The target is 4a-hydroxytetrahydrobiopterin dehydratase from unclassified Chloroflexota.

Target sequence: MPENETRLDEVALASLLSSETGWIRDGGSLVKTFTFKGFKGAVSFVSRVAEAASAANHHPDIHLERYKTVRIVLTTHIAQGLTDADIDLARRIDAVERPPGS

Starting nanobody, numbered sequentially along its chain: QVQLQESGGGLVQAGGSLTLSCAVSGLTRSPNDMGWFRQAPGKEREFVAAIDFIEDDTYYTDSVKGRFTISRDNAKNTVFLQMNSLKPEDTAVYYCAARWGYATSGVYDPNEYHYWGQGTQVTVSS

The two are predicted to dock like this:
């Protein structure tokens, strides 16, 4: 496997988990749950996550449950765990809550 | 860049009405919420009203319910605040603001709003 596709920056991971981002490590995955005002908001968020995932060429599991709760699970299957791609996507997903860039 | 511009403020006698407008430019993506806040001299900025662009829900602080109505132009990112039965205690600088956050509690929190207008003065005389 290419070295950069299995790399995990442990300092970056620790920073993501120690900040108040809401990401938690569950074995070989990163997990975060978002709760919305309603169903349309949840679906809108899922669409934004899909855009971020496509741009990163890395795709999460997305669970829209109880009509307004979205649970995001990130892992790198070929690495059987976490890689820098998971950290990068986690940060892109968090950025959905910010205004678009310039 | 995103810019918000309030208009419609002024001096009005108690019992009167005003309509505030907030025009938004520079958007590449619509905000989730737009809101109105106000700040009287010597007081902190306080929540007045907000509208959710996705769910079309509206929110009001208790002191303005039944007197103020927030609305938007569906074709534009323009928000209005119709203020009726104005009281001297409504005197303040009114600010519009835009938010891309998701939580309901954030609707009321000025720290959750990413862009702000420069404000428009509303003065209600007795």

All structures and binding outcomes here are computational predictions, and none comes from an experiment.

Problem: Does G106N give the binder better affinity than the starting design has?

Solution: Yes, far better predicted affinity, and the swap is kept. Neither glycine nor asparagine at this CDR3 position makes a steady target contact. Elsewhere, binder Asp56 gains a salt bridge to target Lys40, and binder Tyr102 settles against target Ser44 and Arg48. The benefit seems indirect, perhaps because replacing a flexible glycine steadies the loop.

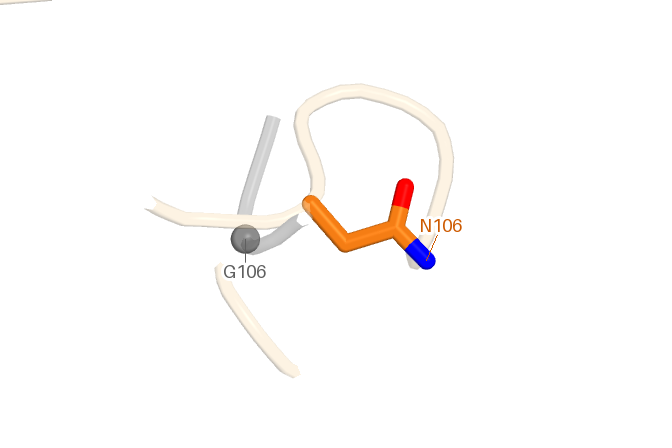
G106N is shown with the old residue in gray and the new in orange; target residues, blue in close-ups, are too distant to be drawn. Throughout, dashed lines are the polar contacts of just the one model drawn; the description keeps to bonds found in a majority of the models.

Problem: Is A103R an upgrade on the best design so far, which now carries G106N?

Solution: No, a large predicted downgrade. In CDR3, Arg103 keeps alanine's backbone hydrogen bond to target Glu97, adds a salt bridge to it and leans on target Phe34. However, it brings a positive charge near target Lys32, and binder Thr104 loses its hydrogen bonds to the backbone of target Thr35 and Phe36. These costs apparently outweigh the new salt bridge.

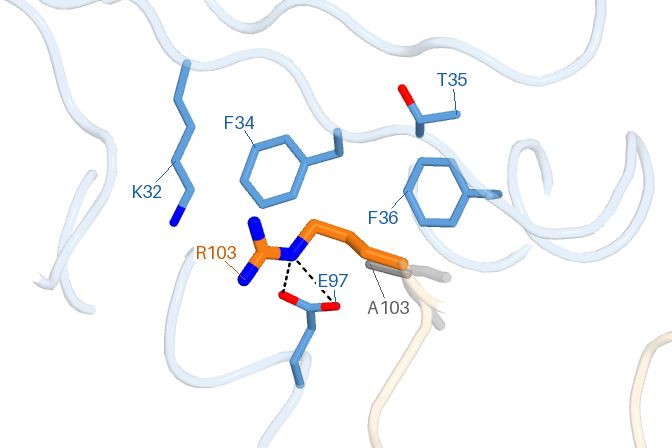
A103R is shown with target Lys32, Phe34, Thr35, Phe36 and Glu97.

Problem: Is G101K likely to strengthen binding?

Solution: No, it is predicted to weaken it. Like the glycine it replaces in CDR3, lysine only grazes target Glu97, forming no salt bridge despite their opposite charges. Binder Tyr102 loses contact with target Arg48, and binder Thr104 loses its hydrogen bond to target Phe36, suggesting that the added side chain shifts the loop.

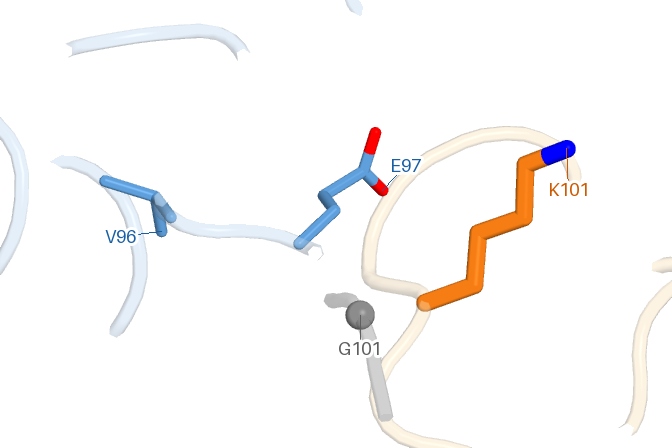
G101K is shown beside target Val96 and Glu97.

Problem: If the best design so far acquires G101H, which way does binding move?

Solution: Sharply downward, in the prediction. Histidine makes no more contact with target Glu97 than glycine does. Meanwhile, backbone hydrogen bonds disappear between binder Tyr102 and target Glu97, and between binder Thr104 and target Thr35. A bulky ring may keep CDR3 from lying close along the target.

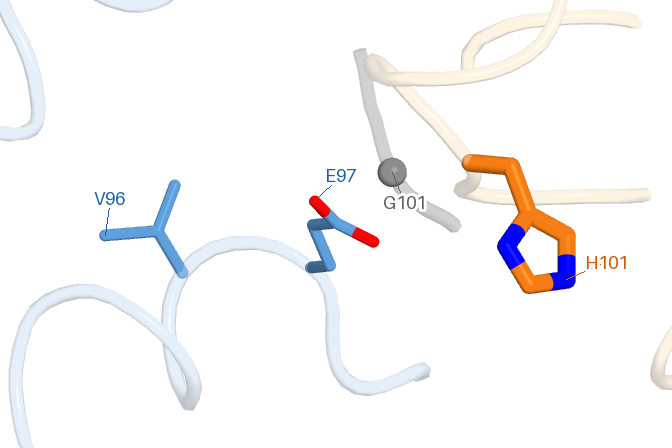
G101H appears with target Val96 and Glu97.

Problem: Is the A103P mutant going to bind the target worse?

Solution: Yes, it is expected to bind worse. Proline lacks a backbone amide hydrogen, which may explain why alanine's hydrogen bond to target Glu97 is lost, leaving only a faint touch on target Thr35. Its binder neighbour Tyr102 also comes away from Ser44, Phe45 and Arg48 on the target helix.

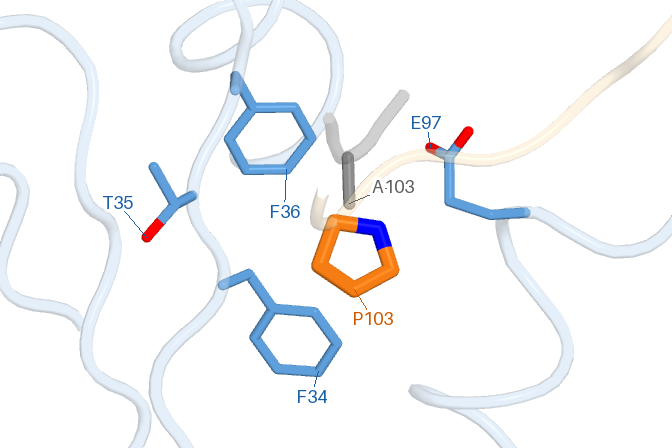
A103P is shown with target Phe34, Thr35, Phe36 and Glu97.

Problem: Does D52T make the nanobody less effective at binding?

Solution: Yes, it is computed to be far less effective. Asp52 in CDR2 forms a salt bridge with target Lys37, which neutral threonine cannot do. Losing the charge is a plausible cause, but the mutant cannot be placed reliably on the target, so its contacts are unknown.

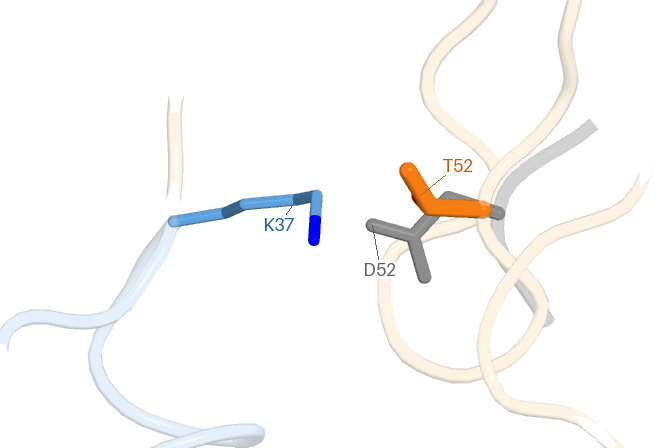
D52T is shown with target Lys37.

Problem: Does A103I give better affinity than the best design so far has?

Solution: No, far poorer predicted affinity. Isoleucine loses alanine's backbone hydrogen bond and merely brushes target Thr35 and Glu97. Binder Thr104 also loses its bond to the backbone of target Phe36. Since arginine, proline and isoleucine all disturb neighbouring contacts, this position seems to suit a small residue with a free backbone amide.

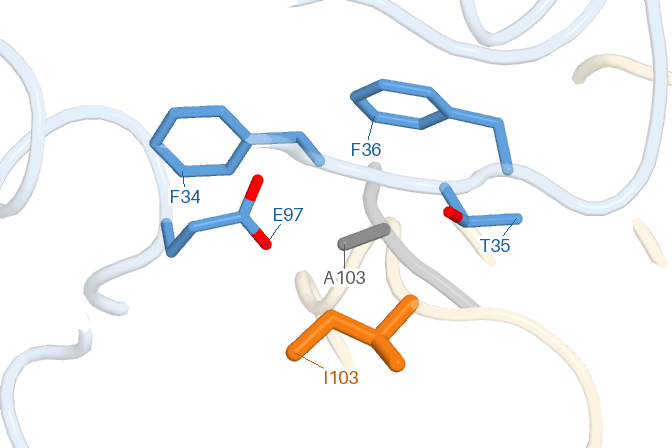
A103I appears with target Phe34, Thr35, Phe36 and Glu97.

Problem: Is T28S an upgrade?

Solution: No, more of a sidegrade in predicted binding, and it is not kept. Threonine and serine at this CDR1 position both just reach target Pro100. Binder Arg29 gains contact with target Arg48, with no evident benefit. Threonine's extra methyl group appears to matter little at this edge of the interface.

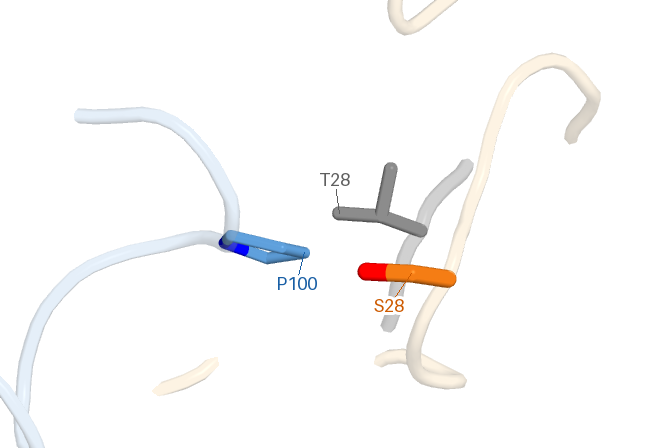
T28S is shown near target Pro100.

Problem: Is G101T likely to strengthen binding?

Solution: No, weaker binding is predicted. Threonine, like glycine, hardly meets target Glu97. Binder Tyr102 loses contact with target Arg48, although binder Val2 and Arg29 gain contacts. Long, aromatic and branched replacements all fare worse than glycine, which suggests that the loop depends on its small size or backbone freedom here.

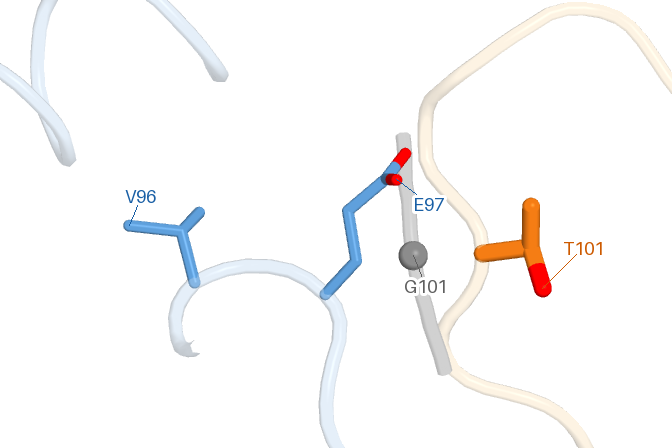
G101T is shown with target Val96 and Glu97.

Problem: Suppose the best design so far takes on D56N. Where does binding go?

Solution: Downward, as modelled. Asp56 in CDR2 pairs with the positive charge of target Lys40, whereas asparagine finds no lasting contact. The two side chains are nearly the same shape, so the lost salt bridge is the likely cause.

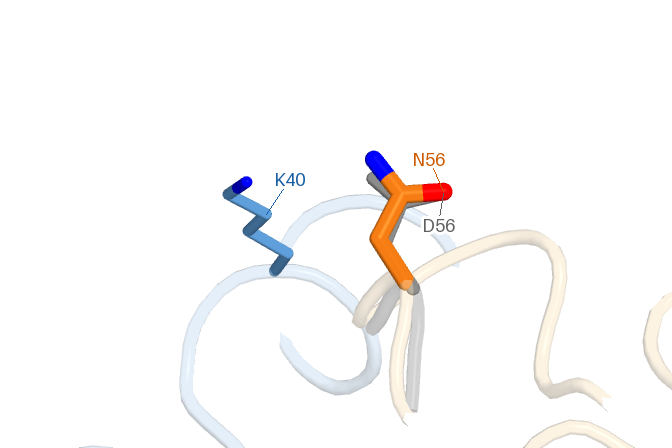
D56N is shown with target Lys40.

Problem: Will the H114N mutant bind the target worse?

Solution: Yes, worse by prediction. Both histidine and asparagine at this CDR3 position rest against target Pro99, so the local contact does not explain the result. Binder Thr104 does lose its hydrogen bonds to the backbone of target Thr35 and Phe36, hinting that histidine helps support the loop's shape.

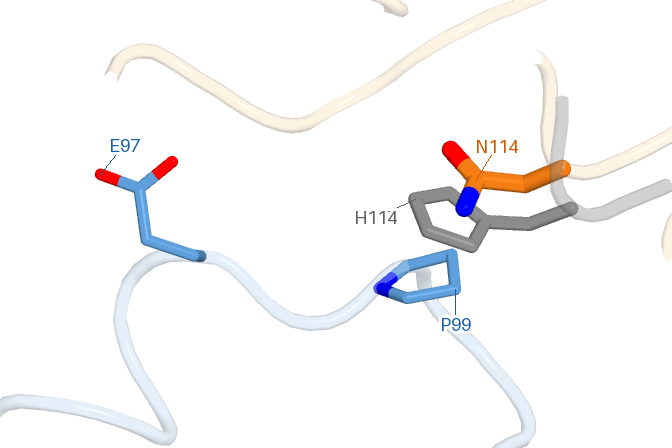
H114N appears with target Glu97 and Pro99.

Problem: Does R29Y render the binder less effective?

Solution: Yes, it is predicted to bind far less effectively. Arg29 in CDR1 hydrogen-bonds to the backbone of target Arg98 and lies against target Pro100. Tyrosine may be unable to match arginine's flexible reach and hydrogen-bond donors, but there is no dependable model of the mutant complex to confirm this.

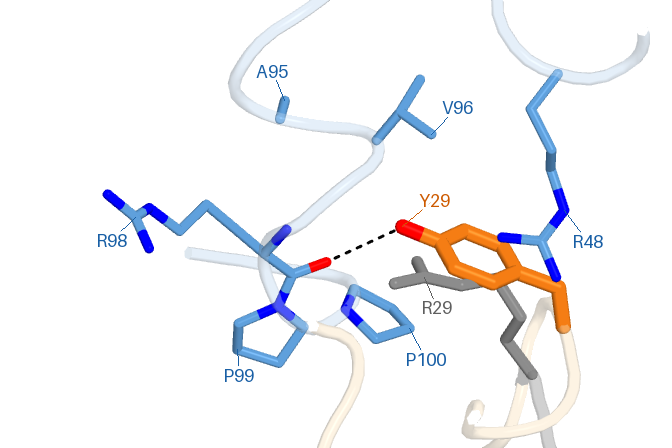
R29Y is shown with target Arg48, Val96, Arg98, Pro99 and Pro100.

Problem: Does D52N improve on the affinity of the best design so far?

Solution: No, the computed affinity is far poorer. Asparagine loses the salt bridge to target Lys37 and holds no steady contact. The bridges from binder Asp33 to target Lys37 and from binder Asp56 to target Lys40 also go, although binder Asp57 and Tyr59 now engage target Lys37. With threonine also faring badly, the negative charge at position 52 looks important.

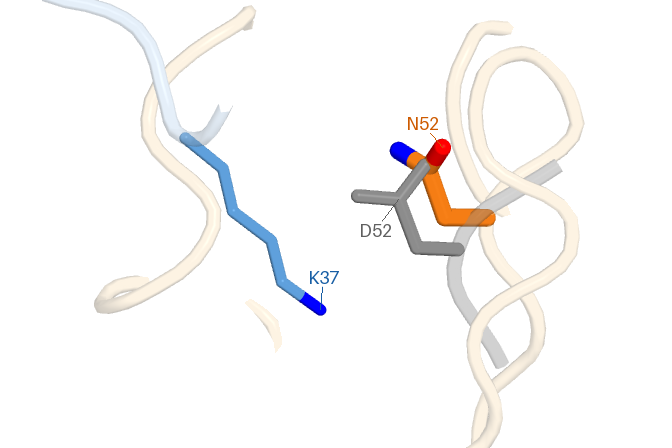
D52N is shown with target Lys37.

Problem: Is D109P an upgrade?

Solution: Yes, a predicted upgrade, and it joins G106N in the best design so far. Neither aspartate nor proline at this CDR3 position steadily touches the target. Elsewhere, binder Asp57 replaces binder Asp33 as a partner for target Lys37, the positive charge of binder Arg99 no longer sits near that lysine, and binder Trp100 gains contact with target Arg98. Binder Arg29 also takes over from binder Tyr102 against target Arg48. Proline may act indirectly, by stiffening the loop in a favorable shape.

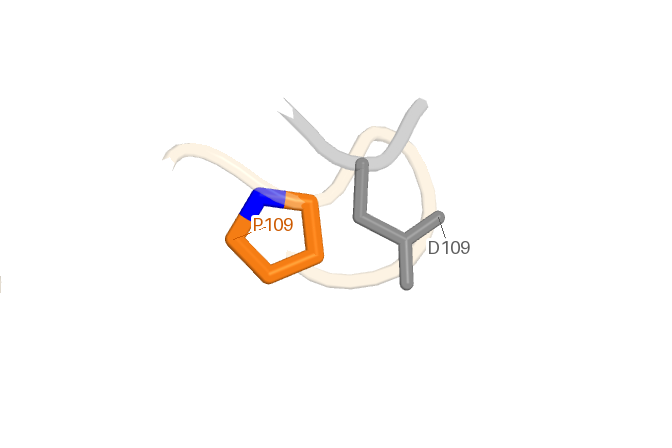
D109P is shown with no target residue near enough to draw.

Problem: Is I54S likely to strengthen binding of the G106N/D109P design?

Solution: No, it is predicted to weaken it greatly. Ile54 in CDR2 sits against target Lys40, while serine only skims target Lys40 and Gly41. Binder Glu55 also loses its packing against target Lys37. Lysine has a long hydrocarbon stem beneath its charge, and isoleucine probably covers it in a way a small polar residue cannot.

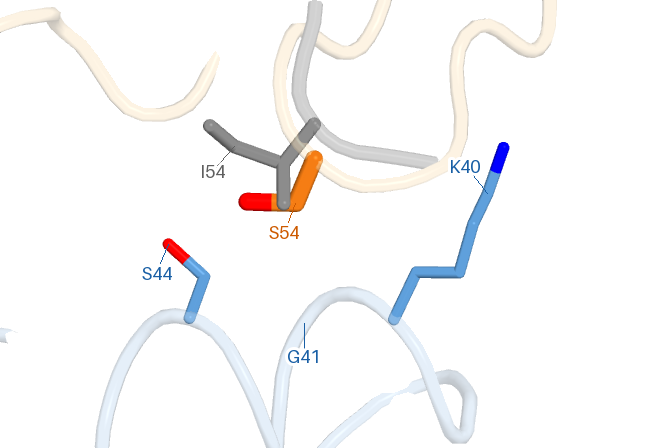
I54S appears with target Lys40, Gly41 and Ser44.

Problem: If W100Y is added to the best design so far, which way does binding move?

Solution: Probably nowhere; the prediction stays about flat, and tryptophan is retained. Trp100 in CDR3 lies across target Arg98, Pro99 and Pro100. Tyrosine gives up the arginine but still covers the prolines. Aromatic rings pack well against proline, and either ring seems sufficient here.

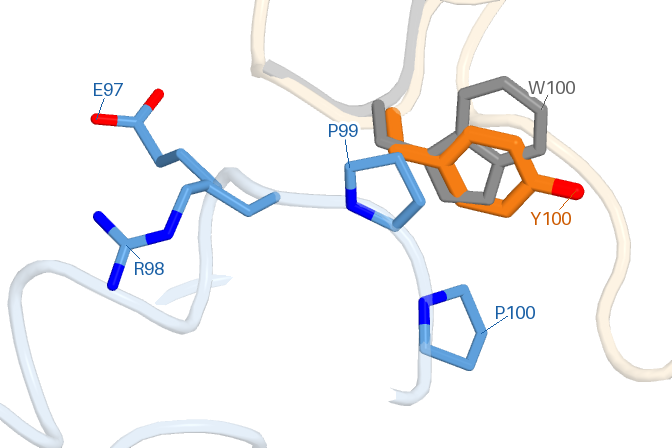
W100Y is shown with target Glu97, Arg98, Pro99 and Pro100.

Problem: Is the Y102S mutant going to bind the target worse?

Solution: Yes, far worse, as predicted. Tyr102 in CDR3 nestles among target Phe36, Gly41, Ser44, Phe45 and Glu97, and hydrogen-bonds to that serine. Binder Ser102 keeps the contact with target Phe36 and the backbone bond to target Glu97, and adds hydrogen bonds to target Arg48 and Glu97, but loses the packing against the helix. The salt bridge from binder Asp56 to target Lys40 also goes. The new polar bonds apparently cannot replace a well-seated ring.

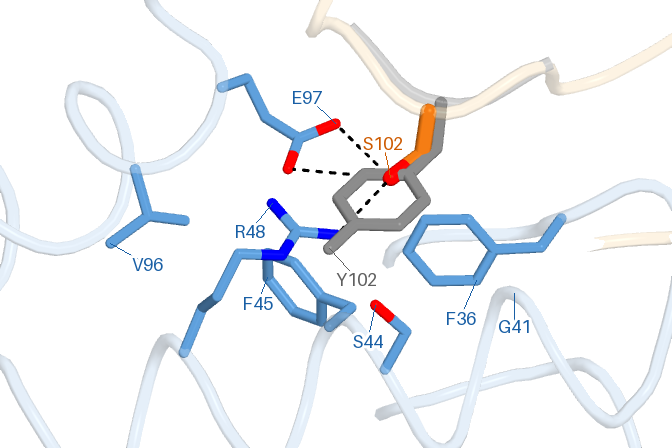
Y102S is shown with target Phe36, Gly41, Ser44, Phe45, Arg48 and Glu97.

The best design overall is G106N/D109P, which is predicted to bind far better than the start and has a confidently modelled interface.

Final sequence: QVQLQESGGGLVQAGGSLTLSCAVSGLTRSPNDMGWFRQAPGKEREFVAAIDFIEDDTYYTDSVKGRFTISRDNAKNTVFLQMNSLKPEDTAVYYCAARWGYATSNVYPPNEYHYWGQGTQVTVSS

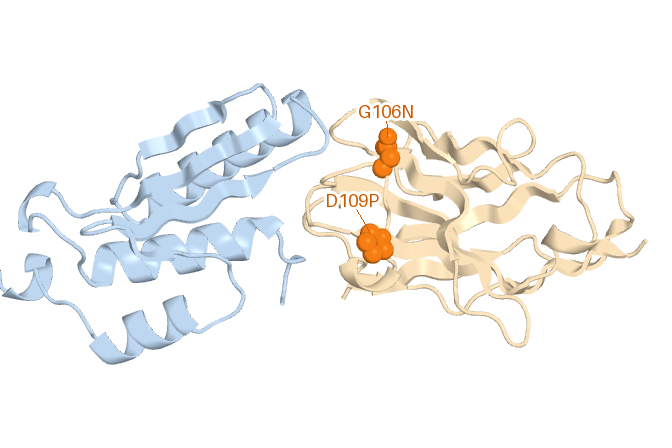
The final complex is shown with the target in pale blue, the binder in pale orange and the G106N/D109P side chains as orange spheres.

The predictions favor a binder that meets target Lys37 and Lys40 with an acidic CDR2. Binder Asp52 and Asp57 pair with the first lysine and binder Asp56 with the second, while binder Ile54 supplies hydrophobic packing and binder Glu55 hydrogen-bonds to the nearby target backbone. They also favor aromatic rings in CDR3: tyrosine at 102 against target Phe36 and the adjacent helix, and tryptophan or tyrosine at 100 over target Pro99 and Pro100. Binder Arg29, His114 and Tyr115 complete the contact with that proline-rich end of the target.

Loop shape appears to matter too. The predictions prefer small binder residues, Gly101 and Ala103, where CDR3 bonds to the target through its backbone, and Asn106 and Pro109 away from direct contact. They disfavor enlarging binder positions 101 or 103, neutralizing 52 or 56, shrinking 54 or 102 to serine, and putting tyrosine at 29 or asparagine at 114.